Designing a minibinder against EthD

The surface this binder covers is a stretch of helices, strands and loops on EthD, the ethyl tert-butyl ether degradation protein of Stenotrophomonas chelatiphaga. It mixes nonpolar side chains with polar and charged ones. The binder is a minibinder of 63 residues.

Target sequence: MLVSYAGRLGDRFDREYYMTRHIPMVEEAWMPLGLQSTDVLFSANGDQEIAAVCLCKFKTEGAMHAALSAPETVAIMSDIERFTDIAPTRRILAGP

Starting binder sequence: MVEVVKRDIESKGYTVLSAEELKEYPPRPDALLFKLTARKDGRLDYIWARVYKESKKVIVLGV

The two are predicted to dock like this:
Amino acid sequence: MLVSYAGRLGDRFDREYYMTRHIPMVEEAWMPLGLQSTDVLFSANGDQEIAAVCLCKFKTEGAMHAALSAPETVAIMSDIERFTDIAPTRRILAGP
Amino acid sequence: MVEVVKRDIESKGYTVLSAEELKEYPPRPDALLFKLTARKDGRLDYIWARVYKESKKVIVLGV
Repeated sequence: MLVSYAGRLGDRFDREYYMTRHIPMVEEAWMPLGLQSTDVLFSANGDQEIAAVCLCKFKTEGAMHAALSAPETVAIMSDIERFTDIAPTRRILAGP
Repeated sequence: MVEVVKRDIESKGYTVLSAEELKEYPPRPDALLFKLTARKDGRLDYIWARVYKESKKVIVLGV
């Protein structure tokens, strides 16, 4: 699952909160359900239209569905306002 | 508000199979949180969305 937060310089995206609070919350909730990794990237310079990208890799598509449908996921979704107001683009990707 | 979120998700090419409103903590009076089960191109998906009551704006959520 690929999540992209498109934004410009000045849009709110709290990188420190995302990495130190939100991502650990995601990992704690979803690793027991089959999340394998979260790979986070930020724009290398301030003129990029991407604020953040997160690649969430799951063991299986079934594990991804279990995580997205789990009751623990309410807390993850409620926490998003703590670091951004940007509406993300979400894509489901297949590996080789 | 469930019909607002269903129409928005369907406009993106999904068939909505179910929608469930979920309570947030802390509570927020200005918006509702939904979890939707939907299908697009024969593929099942679980979509989380927030709907703002005044504007009727639907925001699909990530992580």

All structures are computed, and each change in binding reflects how a model rates that variant's interface, not a measurement. Every variant is made from the best design so far and compared with it. Substitutions are always in the binder, and they carry forward only where this is stated.

1. Problem: Binder loop residue Y25 only grazes the target's S78. What does Y25L do? Solution: The variant outperforms the starting design in silico, and L25 is kept. The leucine packs against target V74 and A75 and makes a backbone hydrogen bond with S78. A compact, nonpolar side chain probably fits this small helical patch more closely than the long tyrosine.

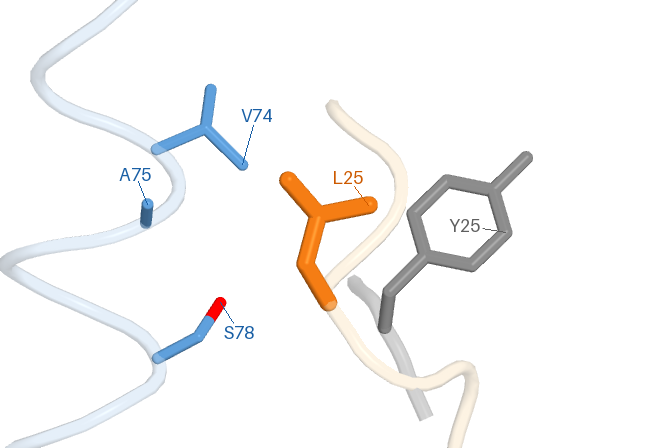
Y25L is shown with target V74, A75 and S78, with the old side chain gray, the new one orange and target residues blue, as in all the close-ups. These views use one predicted model apiece and draw its polar contacts as dashes; some don't hold up in repeat predictions, and the text doesn't count them.

2. Problem: Binder loop residue E24 now brushes target V74 and S78, while R50, on a strand, hydrogen-bonds to the backbone of target M77. How do E24H and R50Y fare together? Solution: By the model, the variant is far less likely to bind. It has no reliable placement on the target, so its new contacts are unknown and neither substitution can be singled out.

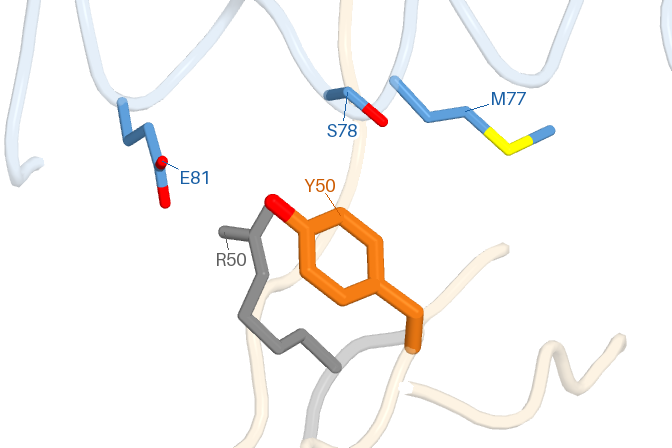
R50Y is shown with target M77, S78 and E81.

3. Problem: In the same binder loop, L22 rests on target V74, and E24 has only its faint contact with V74 and S78. What follows from L22A with E24M? Solution: The pair is computed to be favorable, and both substitutions carry forward. A22 hardly reaches V74, but M24 packs against S78. Binder R28, L33 and V63 gain packing on target E81, M77 and C54, respectively, while L25 leaves V74 and R50 loses its hydrogen bond. The benefit may come from the binder settling differently as a whole.

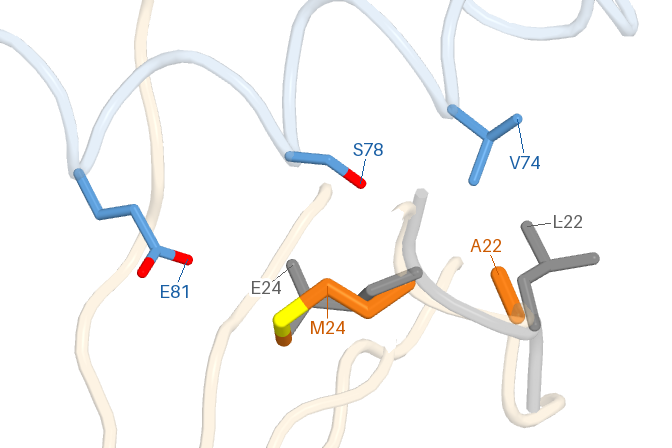
E24M and L22A are shown with target V74, S78 and E81.

4. Problem: Binder strand residue L33 lies against target M77. Does L33M make a difference? Solution: The variant performs about the same in silico, so L33 stays. M33 also packs on M77. Binder L25 shifts from target A75 to V74, and M24 comes off S78. Leucine and methionine are similar in size and both nonpolar, which likely lets either fill this spot.

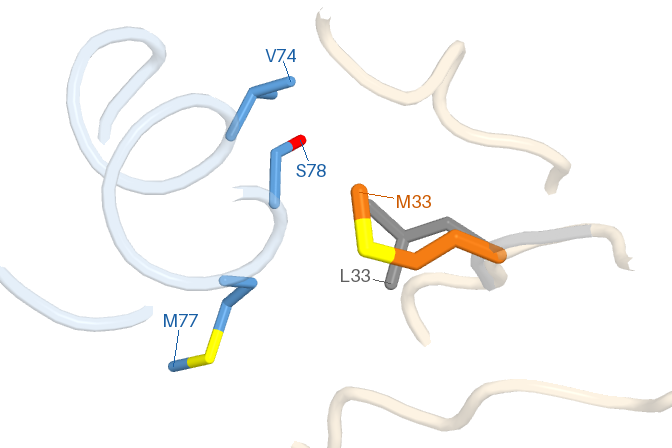
L33M is shown with target V74, M77 and S78.

5. Problem: Binder loop residue K23 skims target V74, and strand residue D45 forms a salt bridge with target R90. What happens with K23H and D45M? Solution: This variant is expected to be a much weaker binder. H23 is as peripheral as the lysine, and M45 scarcely meets R90. The neighboring binder L44 loses both its packing and its backbone hydrogen bond with target H65. Removing the charge pair is a plausible cause, though the two substitutions are not separated.

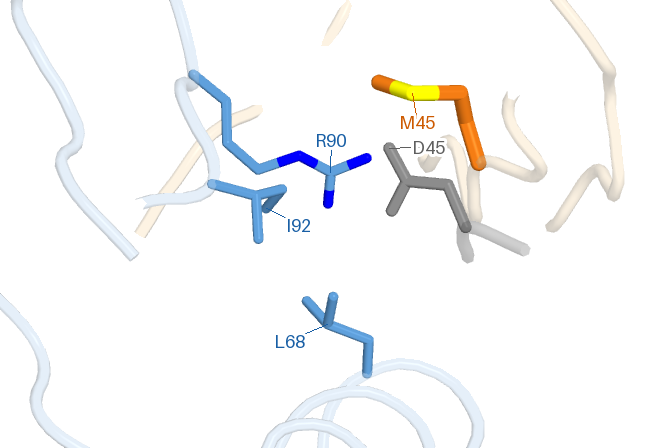
D45M is shown with target L68, R90 and I92.

6. Problem: Binder strand residue Y46 packs on target H65, L68 and S69 and makes a backbone hydrogen bond with R90. Binder R50 lightly touches target M77, I80 and E81. What is the effect of Y46T with R50F? Solution: The combination is computed to be strongly unfavorable. T46 keeps L68 and the backbone bond and hydrogen-bonds to S69, but no longer packs on H65. F50 finds no lasting contact, and binder L44 also stops packing on H65. Thinner coverage of that histidine may matter, as may the missing arginine.

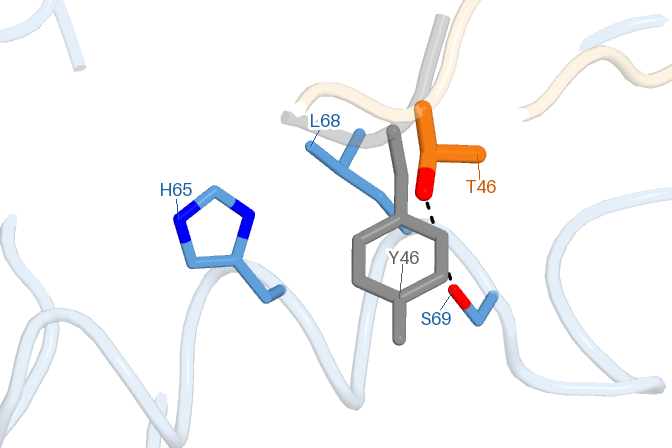
Y46T is shown with target H65, L68 and S69.

7. Problem: Binder loop residue R28 packs against target E81 and forms a salt bridge with it, while binder D45 pairs with target R90. How do R28K and D45E, which preserve both charges, compare? Solution: The variant underperforms in silico. Both salt bridges survive, and binder R50 adds one with target D85, but binder L44 lets go of target H65 and V63 of C54. Side-chain length and shape therefore seem to matter as well as charge, at one position or both.

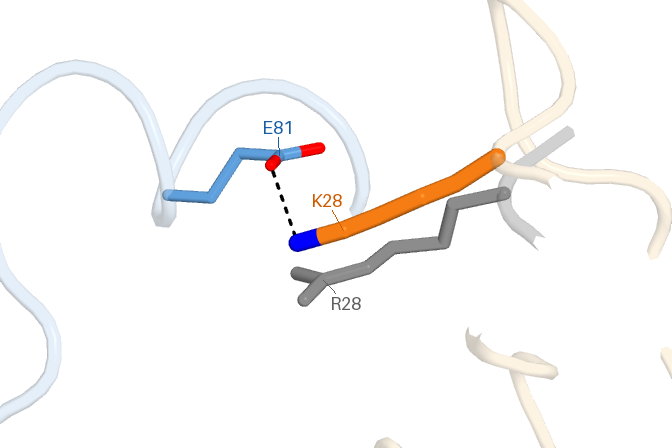
R28K is shown with target E81.

8. Problem: Binder L33 touches target M77. Binder loop residue W48 packs on target T73, V74 and M77 and hydrogen-bonds to the backbone of L68. What comes of L33V with W48F? Solution: Binding becomes much less likely, by the model, and no trustworthy arrangement of the complex emerges. Both side chains shrink, and phenylalanine lacks tryptophan's hydrogen-bonding ring NH. The patch around M77 may be left underfilled, but no contacts are available to confirm this.

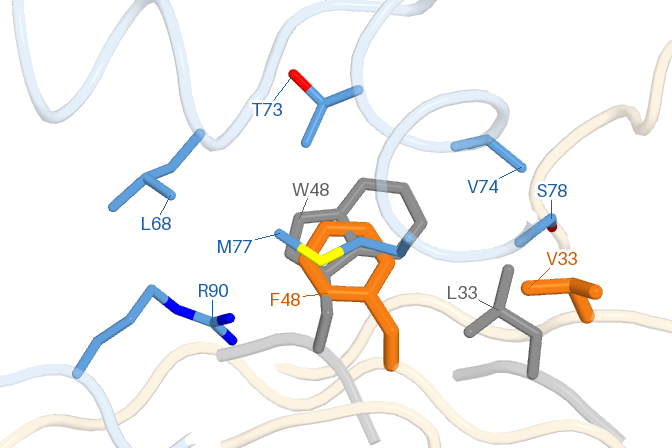
W48F and L33V are shown with target L68, T73, V74, M77, S78 and R90.

9. Problem: Binder L33 rests on target M77, and strand residue L44 meets target H65 through packing and a backbone hydrogen bond. What do L33A and L44I do? Solution: The variant underperforms by a wide margin in silico. A33 makes no persistent contact, and I44 retains only the backbone bond. The binder loop around L25 also shifts, giving up that residue's contacts with target A75 and S78. Alanine is probably too short to reach M77, and isoleucine may branch too near the backbone to cover H65; their separate effects are unknown.

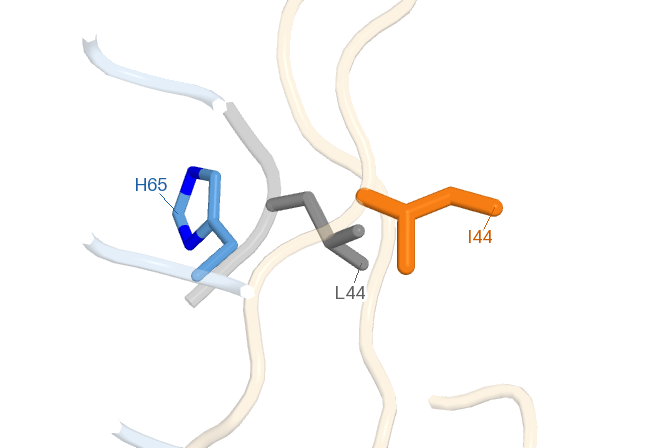
L44I is shown with target H65.

10. Problem: Binder strand residue I59 packs against A87 in a target loop. What about I59K? Solution: A much weaker binder is expected. K59 hydrogen-bonds to the backbone of target D85 but gives up A87. Binder L44, L61 and V63 lose their packing on target H65, I80 and C54, respectively. This lone substitution suggests that a polar bond from a flexible, charged side chain cannot replace the nonpolar fit here.

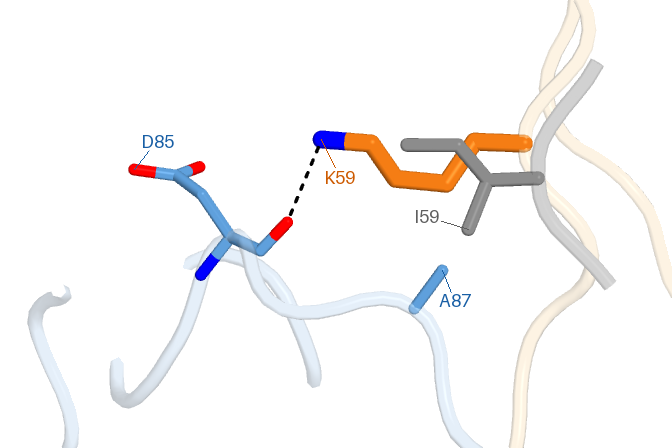
I59K is shown with target D85 and A87.

11. Problem: Binder R50 sits at the edge of target M77, I80 and E81, and binder I59 contacts target A87. How does R50P with I59A turn out? Solution: The calculation finds the pair highly unfavorable. Neither new residue keeps a stable contact, and binder L33 comes away from target M77. Alanine likely leaves a gap at A87, while proline, which lacks a backbone NH, could disturb its strand. Either or both may be responsible.

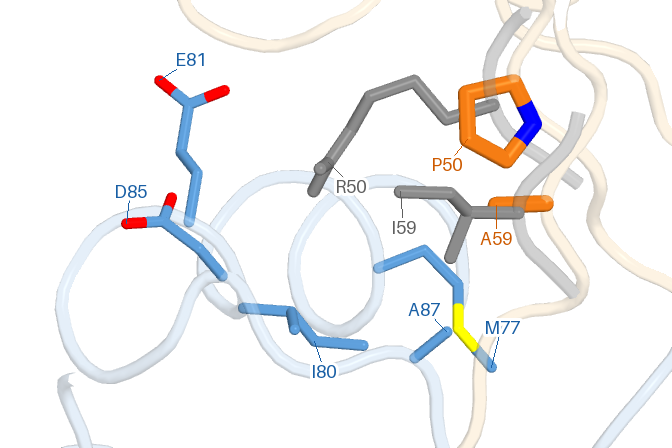
R50P and I59A are shown with target M77, I80, E81, D85 and A87.

12. Problem: Binder D45 pairs its negative charge with target R90. What does D45Y do alone? Solution: By the model, it makes binding far less likely. Y45 has no consistent partner on the target. Binder L44 loses its hold on target H65, and V63 its backbone hydrogen bond with target Y18. The short, acidic aspartate appears both to engage R90 and to help seat its strand, since L44 loses these same contacts with methionine or glutamate next to it.

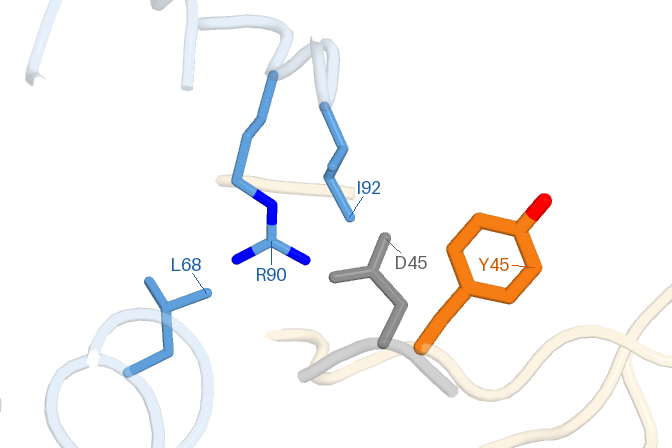
D45Y is shown with target L68, R90 and I92.

13. Problem: Binder L25 packs on target A75 and makes a backbone hydrogen bond with S78, while binder R50 grazes target M77, I80 and E81. What results from L25N and R50E? Solution: The variant falls far behind in silico, and the model cannot place it with confidence. Asparagine puts a polar group by a nonpolar patch, and glutamate could be repelled by target E81. Without a dependable structure, both explanations are conjecture.

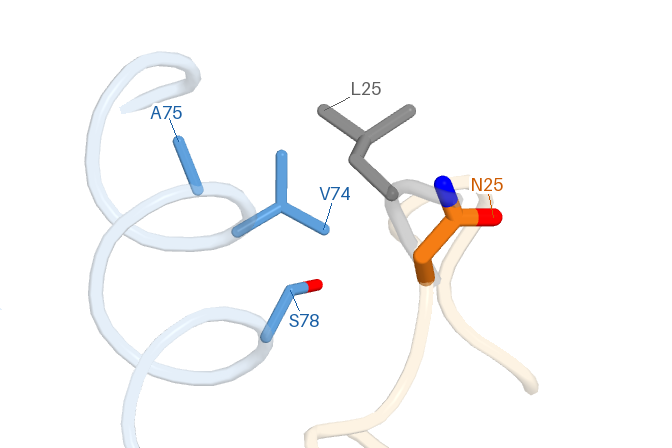
L25N is shown with target V74, A75 and S78, with the variant laid onto the earlier design's pose.

14. Problem: Binder A22 just reaches target V74, and binder D45 has its salt bridge with target R90. What if A22F accompanies D45Y? Solution: The pair is computed to be unfavorable. F22 packs on V74, but Y45 again finds no steady partner, and binder R43 loses its salt bridge with target E61. The setback is smaller than with D45Y alone, so the phenylalanine's added packing may partly compensate.

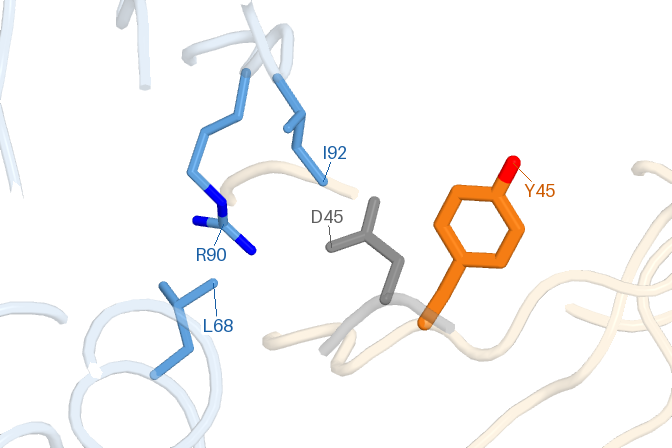
D45Y is shown with target L68, R90 and I92.

15. Problem: Binder L25 contacts target A75 and S78, and binder R28 lies against target E81 in a salt bridge. How do L25E and R28T perform? Solution: The variant is expected to bind more weakly. E25 keeps the backbone bond with S78 and packs on V74 in place of A75, while T28 hardly touches E81. Binder Y46 also loses its backbone bond with target R90. The broken salt bridge and the new charge beside nonpolar residues could each contribute.

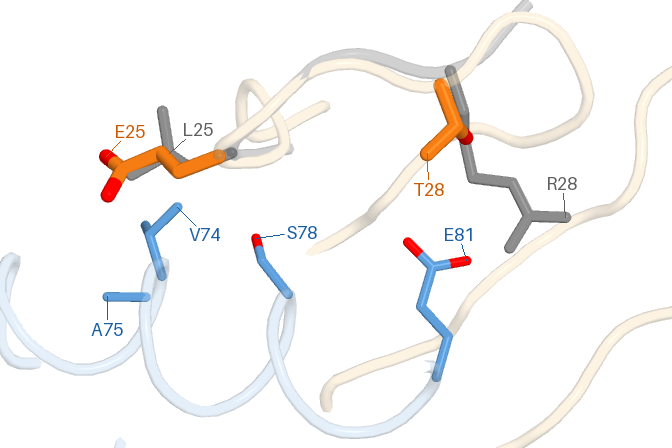
L25E and R28T are shown with target V74, A75, S78 and E81.

16. Problem: Binder K23 brushes target V74, and binder Y46 covers target H65, L68 and S69, with a backbone bond to R90. What do K23E and Y46D bring? Solution: Together they underperform in silico. E23 stays marginal. D46 retains L68 and the backbone bond, but trades packing on H65 for a hydrogen bond and stops packing on S69. Binder L44 loses its backbone bond with H65. This site may prefer nonpolar cover to a small acid, although K23E could share the cost.

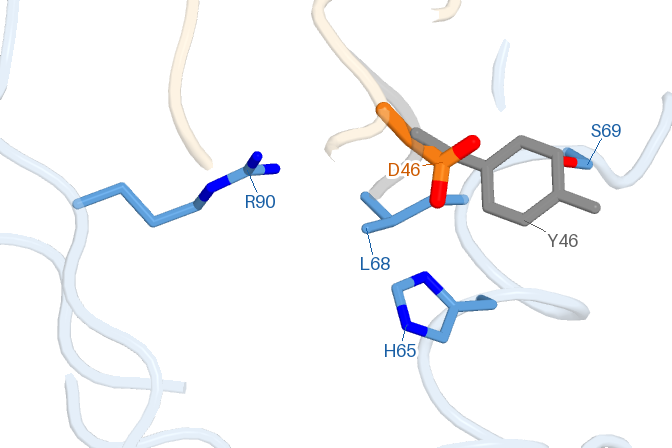
Y46D is shown with target H65, L68, S69 and R90.

17. Problem: Binder W48 packs on target T73, V74 and M77 and bonds to the L68 backbone. Binder loop residue G62 lies close to target V3, Y5, M77, I80 and P88, with little contact. What is the outcome of W48M with G62M? Solution: A far weaker binder is expected, with no dependable position on the target. Methionine offers neither tryptophan's broad ring nor its hydrogen bond donor, and replacing glycine may crowd a tight space. These possibilities cannot be told apart here.

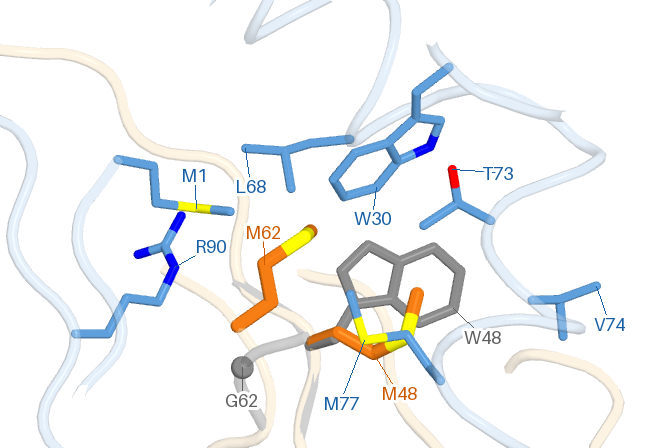
W48M and G62M are shown with target M1, W30, L68, T73, V74, M77 and R90, with the variant laid onto the earlier design's pose.

18. Problem: Binder Y46 packs on target H65, L68 and S69 and has a backbone bond with R90, whereas strand residue A49 has no regular target contact. What do Y46I and A49P do? Solution: By the model, the variant is more likely to bind, and both substitutions are kept. I46 packs on H65 and L68 but drops the other contacts, P49 stays clear of the target, and binder M24 leaves target S78. The contacts do not explain the gain. Isoleucine preserves the packing on H65 that threonine and aspartate lose, and proline may stiffen the binder, but neither is tested alone.

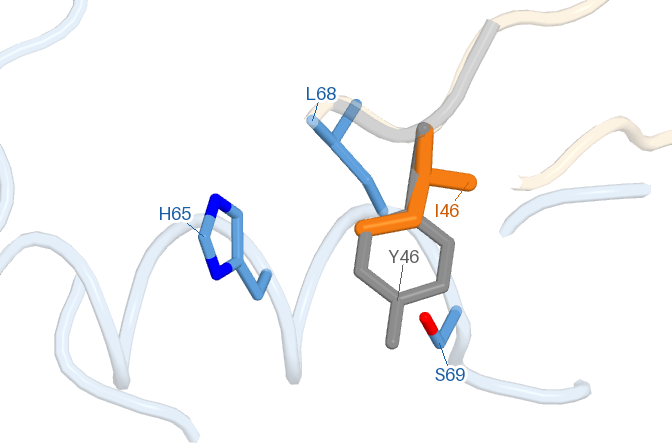
Y46I is shown with target H65, L68 and S69.

The best design overall carries L22A, E24M, Y25L, Y46I and A49P. It far outperforms the starting design in silico, and its predicted interface is confident.

Final binder sequence: MVEVVKRDIESKGYTVLSAEEAKMLPPRPDALLFKLTARKDGRLDIIWPRVYKESKKVIVLGV

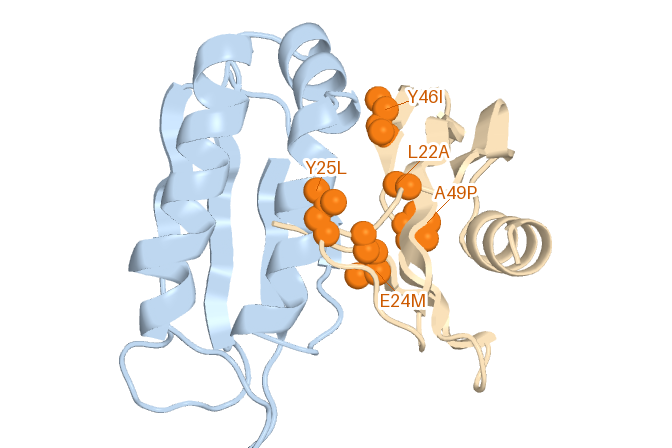
The whole final complex is shown with the target pale blue, the binder pale orange and the side chains that differ from the start as orange spheres.

For this target, the predictions favor nonpolar cover over the helices. Binder W48 spans target T73, V74 and M77 and bonds to the L68 backbone. It is flanked by leucine or methionine at binder position 33 and by L61, both on target M77. Binder L25 suits target A75, L44 and I46 cover target H65, and I59 fits target A87. Binder V63, never varied, packs on target V3, W30 and C54 and makes backbone bonds with Y5 and Y18.

Around this packing, the modelled interface pairs opposite charges: binder D45 with target R90, binder R28 with target E81, and binder R43 with target E61. Binder K35 adds a hydrogen bond to the backbone of target S69.

The clearest things to avoid, by the predictions, are tyrosine in place of binder D45 and lysine in place of I59. Evidence from paired substitutions, which is less certain, also argues against other replacements of D45, shrinking binder positions 33, 48 or 59, putting polar side chains at 25 or 46, and changing R28, L44 or G62. Binder R50 touches the target only lightly, yet every variant that replaces it is computed to be much worse, so the predictions favor keeping it.